Engineer: The binder covers a surface made mostly of strands, with some loops, on a bacterial glyoxalase-like domain-containing protein. Aromatic and aliphatic side chains lie there among charged ones.

The target is: MTEKTAFTPTSLSPWLTLPNAAVAVTFYKEAFAAVETYRLETPEGLVVKLSVDGAEFWISGSADEEVSAAPNVTDGEPVRMILTVDDPDMLFAKALQAGAVEVFAVGEGHGWRLGRMIDPFGLHWEIGKPLL

The starting minibinder is: MSEAERLAEELERAFSERYGPPIASGPLSPSERNPIRQFLLSRLARKVGGLSAEEVRRVLAAPSVEDAFRRLAREYPEAARRIIEYLR

Here is the predicted structure of the unmutated complex.
Amino acid sequence: MTEKTAFTPTSLSPWLTLPNAAVAVTFYKEAFAAVETYRLETPEGLVVKLSVDGAEFWISGSADEEVSAAPNVTDGEPVRMILTVDDPDMLFAKALQAGAVEVFAVGEGHGWRLGRMIDPFGLHWEIGKPLL
Amino acid sequence: MSEAERLAEELERAFSERYGPPIASGPLSPSERNPIRQFLLSRLARKVGGLSAEEVRRVLAAPSVEDAFRRLAREYPEAARRIIEYLR
Repeated sequence: MTEKTAFTPTSLSPWLTLPNAAVAVTFYKEAFAAVETYRLETPEGLVVKLSVDGAEFWISGSADEEVSAAPNVTDGEPVRMILTVDDPDMLFAKALQAGAVEVFAVGEGHGWRLGRMIDPFGLHWEIGKPLL
Repeated sequence: MSEAERLAEELERAFSERYGPPIASGPLSPSERNPIRQFLLSRLARKVGGLSAEEVRRVLAAPSVEDAFRRLAREYPEAARRIIEYLR
């Protein structure tokens, strides 16, 4: 059922956390003709959203080319799936019933309803929607 | 209000002042803001706060960065203070 206000369309955007994020962004722009649709560059790191004909994905990591052995700050999951849906509670519950492991339950925080889980194959999913 | 609550508010303020809209370019949907902020906080927690990767994962296991600020202030107050000083 669609309300008079906002319906949240379903979207899926991979989020890649890479040690050499700036180099990766350059590669994807050259290889896939990706266009930057968002950029945040800080001393702490780089975040870029790329679009390939409307298909979007995220790159985050070091803003400089990094040749050191320094570990990635977030360690452990280079890929994370950001799934935005209209009913995150129902989808999250079904995923747990099907074998996903909860990282944190769907909850509200600062205008957002979001939960995080790990699927049976080790991939992290953030499932949520904005609140009005 | 408790010391941890004051520290969490101070951290949130410093973070918002440092990473507010002027330094970013491009539109965002509301759902996209949280992962960006979580990434930045994870970098600060590791590089400035001195938390291990496991400690950062526990702090960020929350629906929002605001919840993570509260956890950081409560469980790792010295790290939170270092991050606040760094952001100022």

Analyst: Binder helix 2 supplies much of the contact, with I36 against target Y38, V47 and W58, and F39 against target G45, V47, S60 and G61. Binder R18, Y19 and Y86 gather around target E44. All structures and outcomes here come from computation, not laboratory measurement.

Engineer: Each step makes one substitution in the incumbent, the best design so far. True or false: L28H, in a binder loop, is predicted to bind less tightly than the start.

Analyst: True, predicted binding is weaker. L28 rests against target Y38, whereas the histidine variant cannot be placed on the target with confidence. A more polar side chain may suit that aromatic neighbour less well. L28 stays.

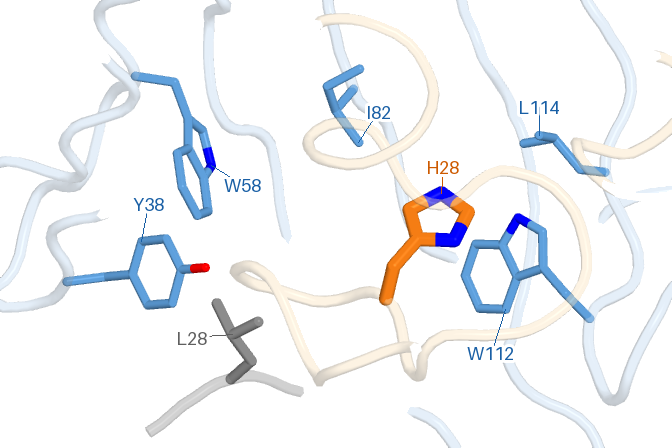
L28H laid onto the earlier design's pose, with the old side chain gray, the new one orange, and target Y38, W58, I82, W112 and L114 blue. Each close-up shows one of several predicted models, with close polar atoms joined by dashes; the description keeps to bonds found in a majority of the models.

Engineer: Does P30L, in helix 2, help or hurt?

Analyst: It hurts predicted binding, so proline stays. P30 only grazes target W112, yet with leucine the binding arrangement becomes uncertain. Proline's constrained backbone may help set the start of this helix.

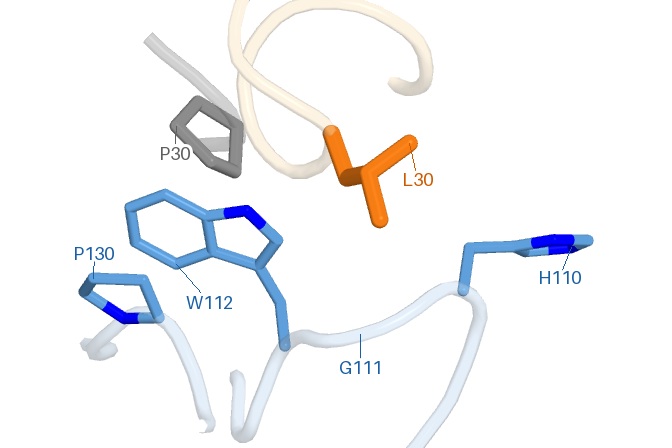
P30L beside target H110, G111, W112 and P130.

Engineer: True or false: the loop variant A62V would outperform the incumbent.

Analyst: True, by a large predicted margin, and A62V is carried forward. Alanine and valine both just brush target F104. Elsewhere, binder I23 gains a backbone hydrogen bond to target Y38, while binder I23 and A24 lose their packing in that area. The binder may settle differently, but the local contact doesn't explain so large a gain.

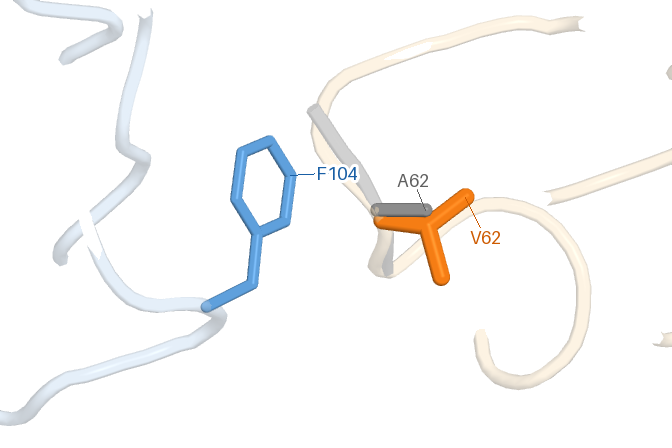
A62V beside target F104.

Engineer: Is it true that P27D, also in a loop, weakens predicted binding?

Analyst: No, the predictions are roughly equal, and the incumbent stays. P27 lightly touches target T37 and Y38, while aspartate finds no consistent partner. A new salt bridge from binder R57 to target E77 may offset the loss of binder I23's hydrogen bond.

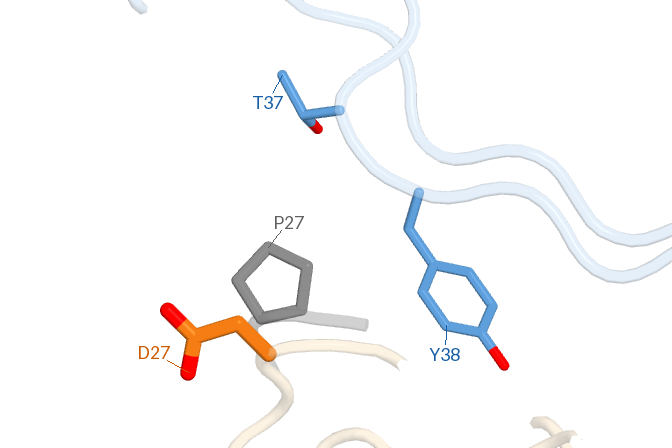
P27D beside target T37 and Y38.

Engineer: Does L44Y, in helix 2, help or hurt?

Analyst: It hurts badly in the prediction and is dropped. Binder L44 lies against target E44, but the tyrosine variant has no reliable placement. The larger ring may not fit, though there are no dependable contacts to confirm that.

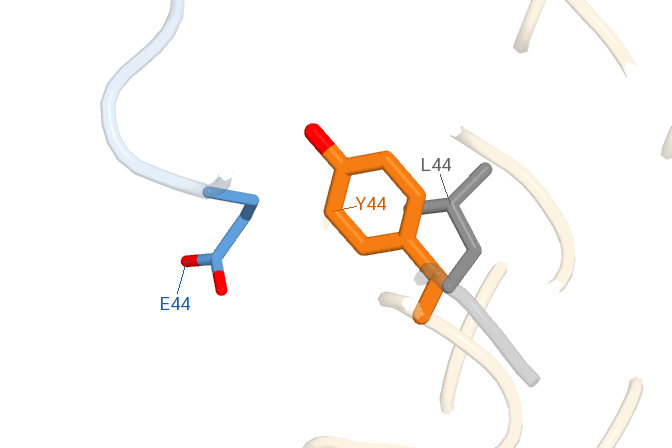
Binder L44Y beside target E44.

Engineer: Would I36L, in the same helix, outperform the incumbent?

Analyst: No, it is predicted to fall far short, so I36 stays. Leucine keeps target Y38 and V47 but trades target W58 for target L40. Binder I23's hydrogen bond also goes, as does binder S31's contact with target P130. The two side chains are equal in size, so shape probably matters: isoleucine branches nearer the backbone.

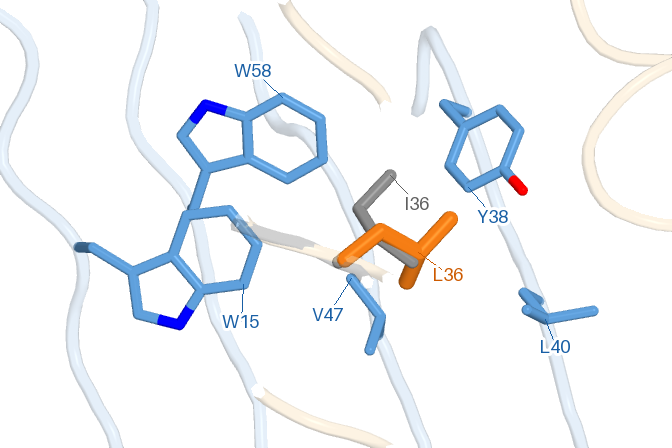
I36L among target W15, Y38, L40, V47 and W58.

Engineer: True or false: R37N, also in helix 2, is expected to bind less tightly.

Analyst: True, modelled binding weakens, and R37 stays. Arginine lies against target H110 and hydrogen-bonds to it. Asparagine holds no lasting contact, plausibly for lack of reach. New packing of binder I23 on target H110 and binder N34 on target W112 does not compensate.

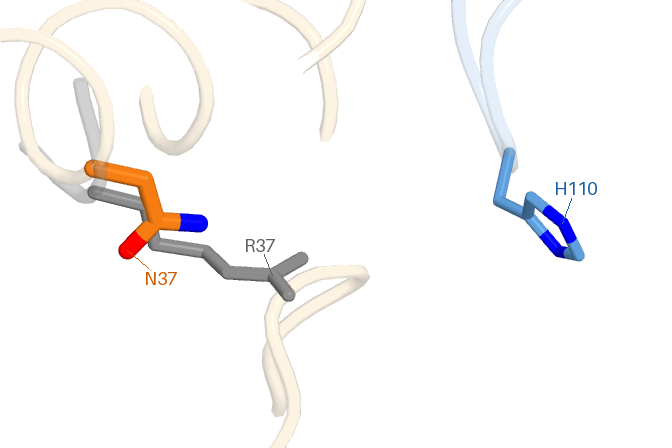
R37N beside target H110.

Engineer: Back near the start of helix 2, does P30V help or hurt?

Analyst: It hurts greatly in the prediction and is discarded. A glancing contact with target H110 becomes one with target G111, and binder I23 and E66 lose their hydrogen bonds to target Y38 and H110, respectively. As with leucine, a hydrophobic side chain seems unable to stand in for proline's geometry.

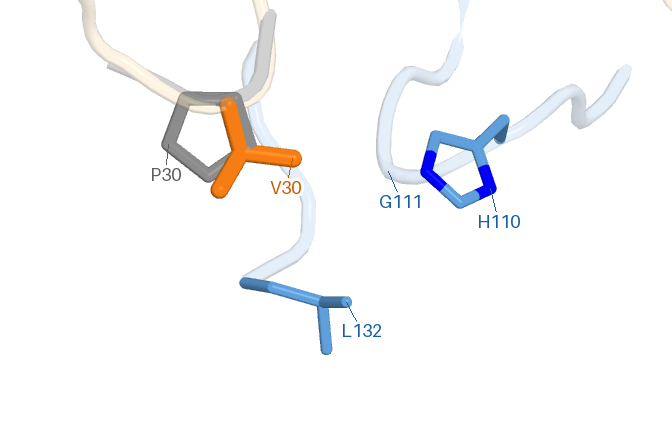
P30V beside target H110, G111 and L132.

Engineer: True or false: R37Y would outperform the incumbent.

Analyst: False, its predicted binding is far weaker, so arginine remains. Tyrosine gives up both the hydrogen bond and the packing with target H110, and binder I23's hydrogen bond goes too. Since a small amide and a large ring both fall short, arginine's flexible reach or its charge may be what counts.

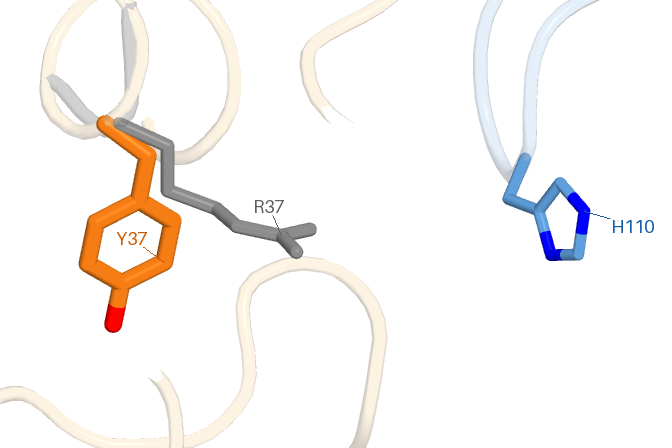
R37Y beside target H110.

Engineer: True or false: S31L, early in helix 2, is predicted to bind less tightly.

Analyst: False, it is predicted to bind more tightly and joins A62V in the incumbent. Serine contacts target W112 and P130; leucine keeps both and adds target K129. Its larger nonpolar surface probably suits those rings and lysine's hydrocarbon stem. Binder E32 also moves away from the like charge of target E56, although it loses contact with target W58.

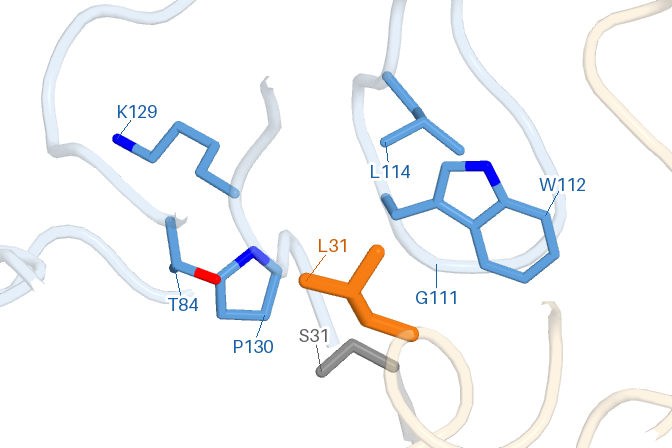
S31L among target T84, G111, W112, L114, K129 and P130.

Engineer: Next door, does P30S help or hurt?

Analyst: It hurts computed binding, so P30 stays. Proline now sits against target W112, whereas serine meets target G111, and binder E32 returns close to target E56. Leucine, valine and serine all lose here, consistent with a need for proline's ring and backbone constraint.

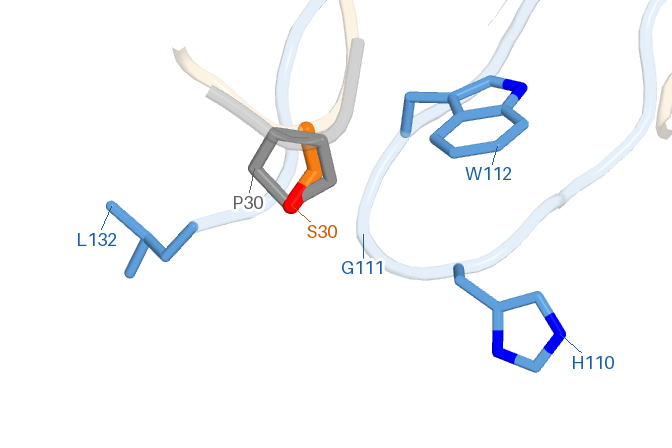
P30S beside target H110, G111, W112 and L132.

Engineer: Would A61V, in the loop beside binder V62, outperform the incumbent?

Analyst: No, it is predicted to underperform and is left behind. Alanine skims target V103 and F104, and valine makes fuller contact with F104. However, binder P22 and I23 leave target H110, and binder P27 leaves target Y38. Closer packing at one spot may cost the fit elsewhere.

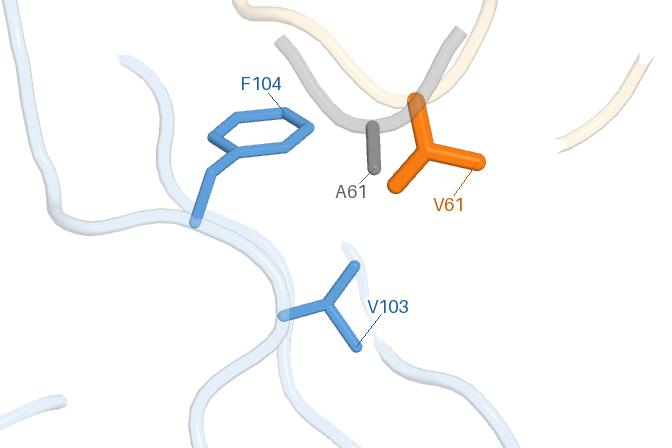
A61V beside target V103 and F104.

Engineer: True or false: L40I, in binder helix 2, lowers predicted affinity.

Analyst: False, predicted affinity is about equal, and the incumbent stays. Leucine only brushes target L40, T42 and E44, and isoleucine just the first of these. Binder I23 regains its hydrogen bond to target Y38 while binder R18 loses its salt bridge to target E44, changes that may cancel.

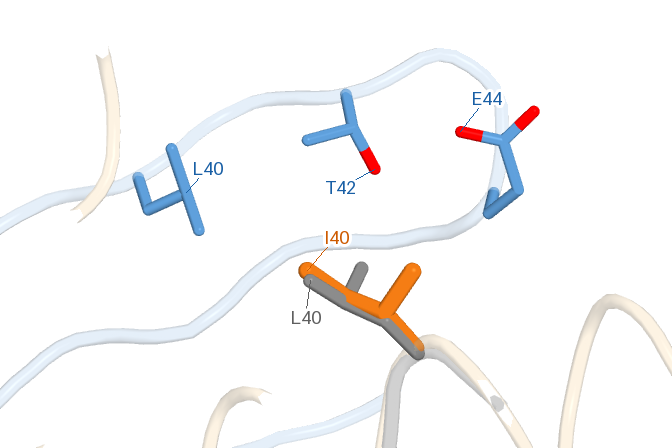
Binder L40I beside target L40, T42 and E44.

Engineer: Does L31G, in helix 2, help or hurt?

Analyst: It hurts predicted binding severely, so L31 is kept. Leucine's packing against target W112, K129 and P130 shrinks to a faint touch on W112. Glycine has no side chain to offer and may loosen the helix. Together with the serine comparison, this suggests that nonpolar bulk matters here.

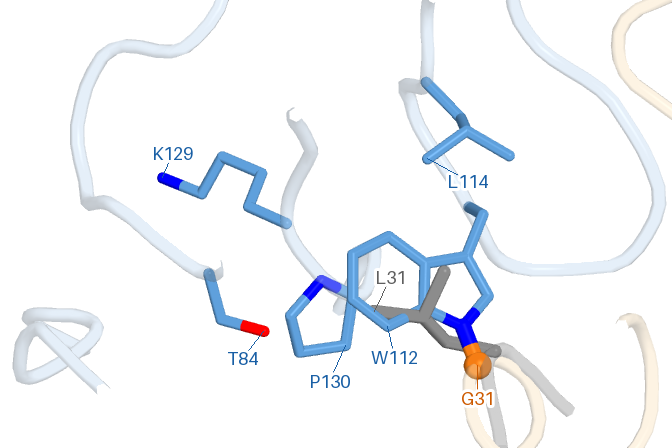
L31G among target T84, W112, L114, K129 and P130.

Engineer: True or false: R43L, farther along that helix, would outperform the incumbent.

Analyst: False, the two are predicted to tie, so R43 stays. Arginine hydrogen-bonds to the backbone of target E44, while leucine leans against target E44 and S62. Packing apparently makes up for the polar contact without improving on it.

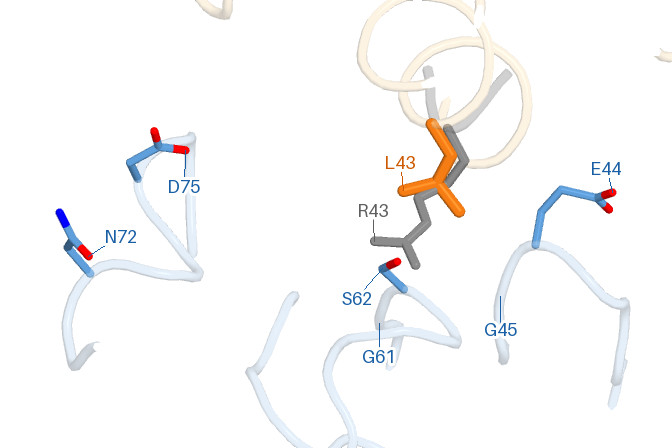
R43L among target E44, G45, G61, S62, N72 and D75.

Engineer: True or false: P35R, within helix 2, is expected to bind less tightly.

Analyst: False, modelled binding is tighter, and it becomes the incumbent. Arginine preserves proline's packing against target W15 and I82 and reaches target E126 to form a salt bridge. Its stem seems to suit the hydrophobic pair while its positive tip meets the acid. Binder L31 also gains target L114, and removing a proline may relax the helix, so the salt bridge need not be the whole reason.

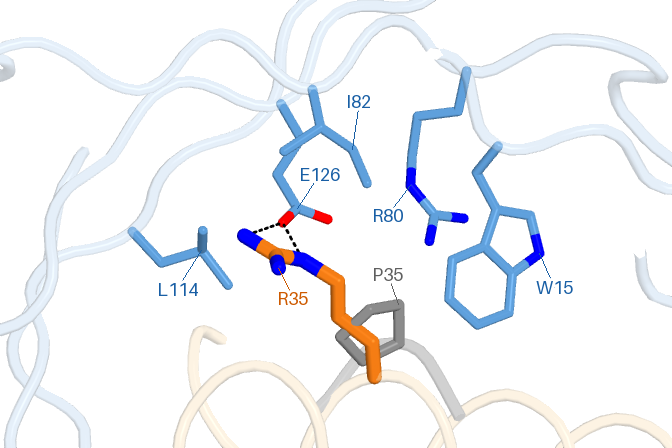
P35R among target W15, R80, I82, L114 and E126.

Engineer: Which variant ranks highest overall?

Analyst: S31L/P35R/A62V, which is predicted to bind far better than the start and has a confidently modelled interface.

Its sequence is: MSEAERLAEELERAFSERYGPPIASGPLSPLERNRIRQFLLSRLARKVGGLSAEEVRRVLAVPSVEDAFRRLAREYPEAARRIIEYLR

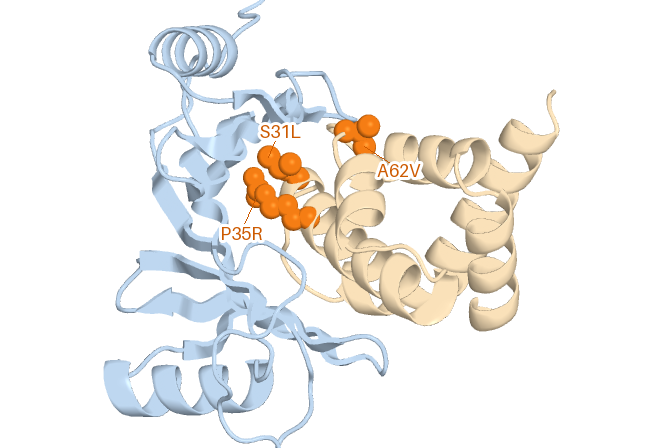
The whole final complex, with the target pale blue, the binder pale orange and the S31L/P35R/A62V side chains as orange spheres.

Engineer: What does this target want from a binder?

Analyst: The predictions favor a helix that combines well-shaped hydrophobic packing with matched charges. On the binder, that means leucine at 31 against target W112 and L114, isoleucine at 36 against target Y38, V47 and W58, and arginine at 35 spanning target W15, I82 and E126. They also favor binder P30, R37 and V62, though R37 is not among the final design's main contacts and valine's advantage lacks a clear local explanation.

Binder F39, the salt bridges from binder E32 and R46 to target K49 and D75, and the polar cluster around target E44 also carry the modelled interface. In that cluster only binder R43 is varied, and it tolerates leucine, much as binder position 40 tolerates isoleucine.

The predictions disfavor histidine at binder position 28, glycine at 31, tyrosine at 44 and valine at 61. They also argue against giving up proline at 30 or arginine at 37, and against treating leucine as interchangeable with isoleucine at 36.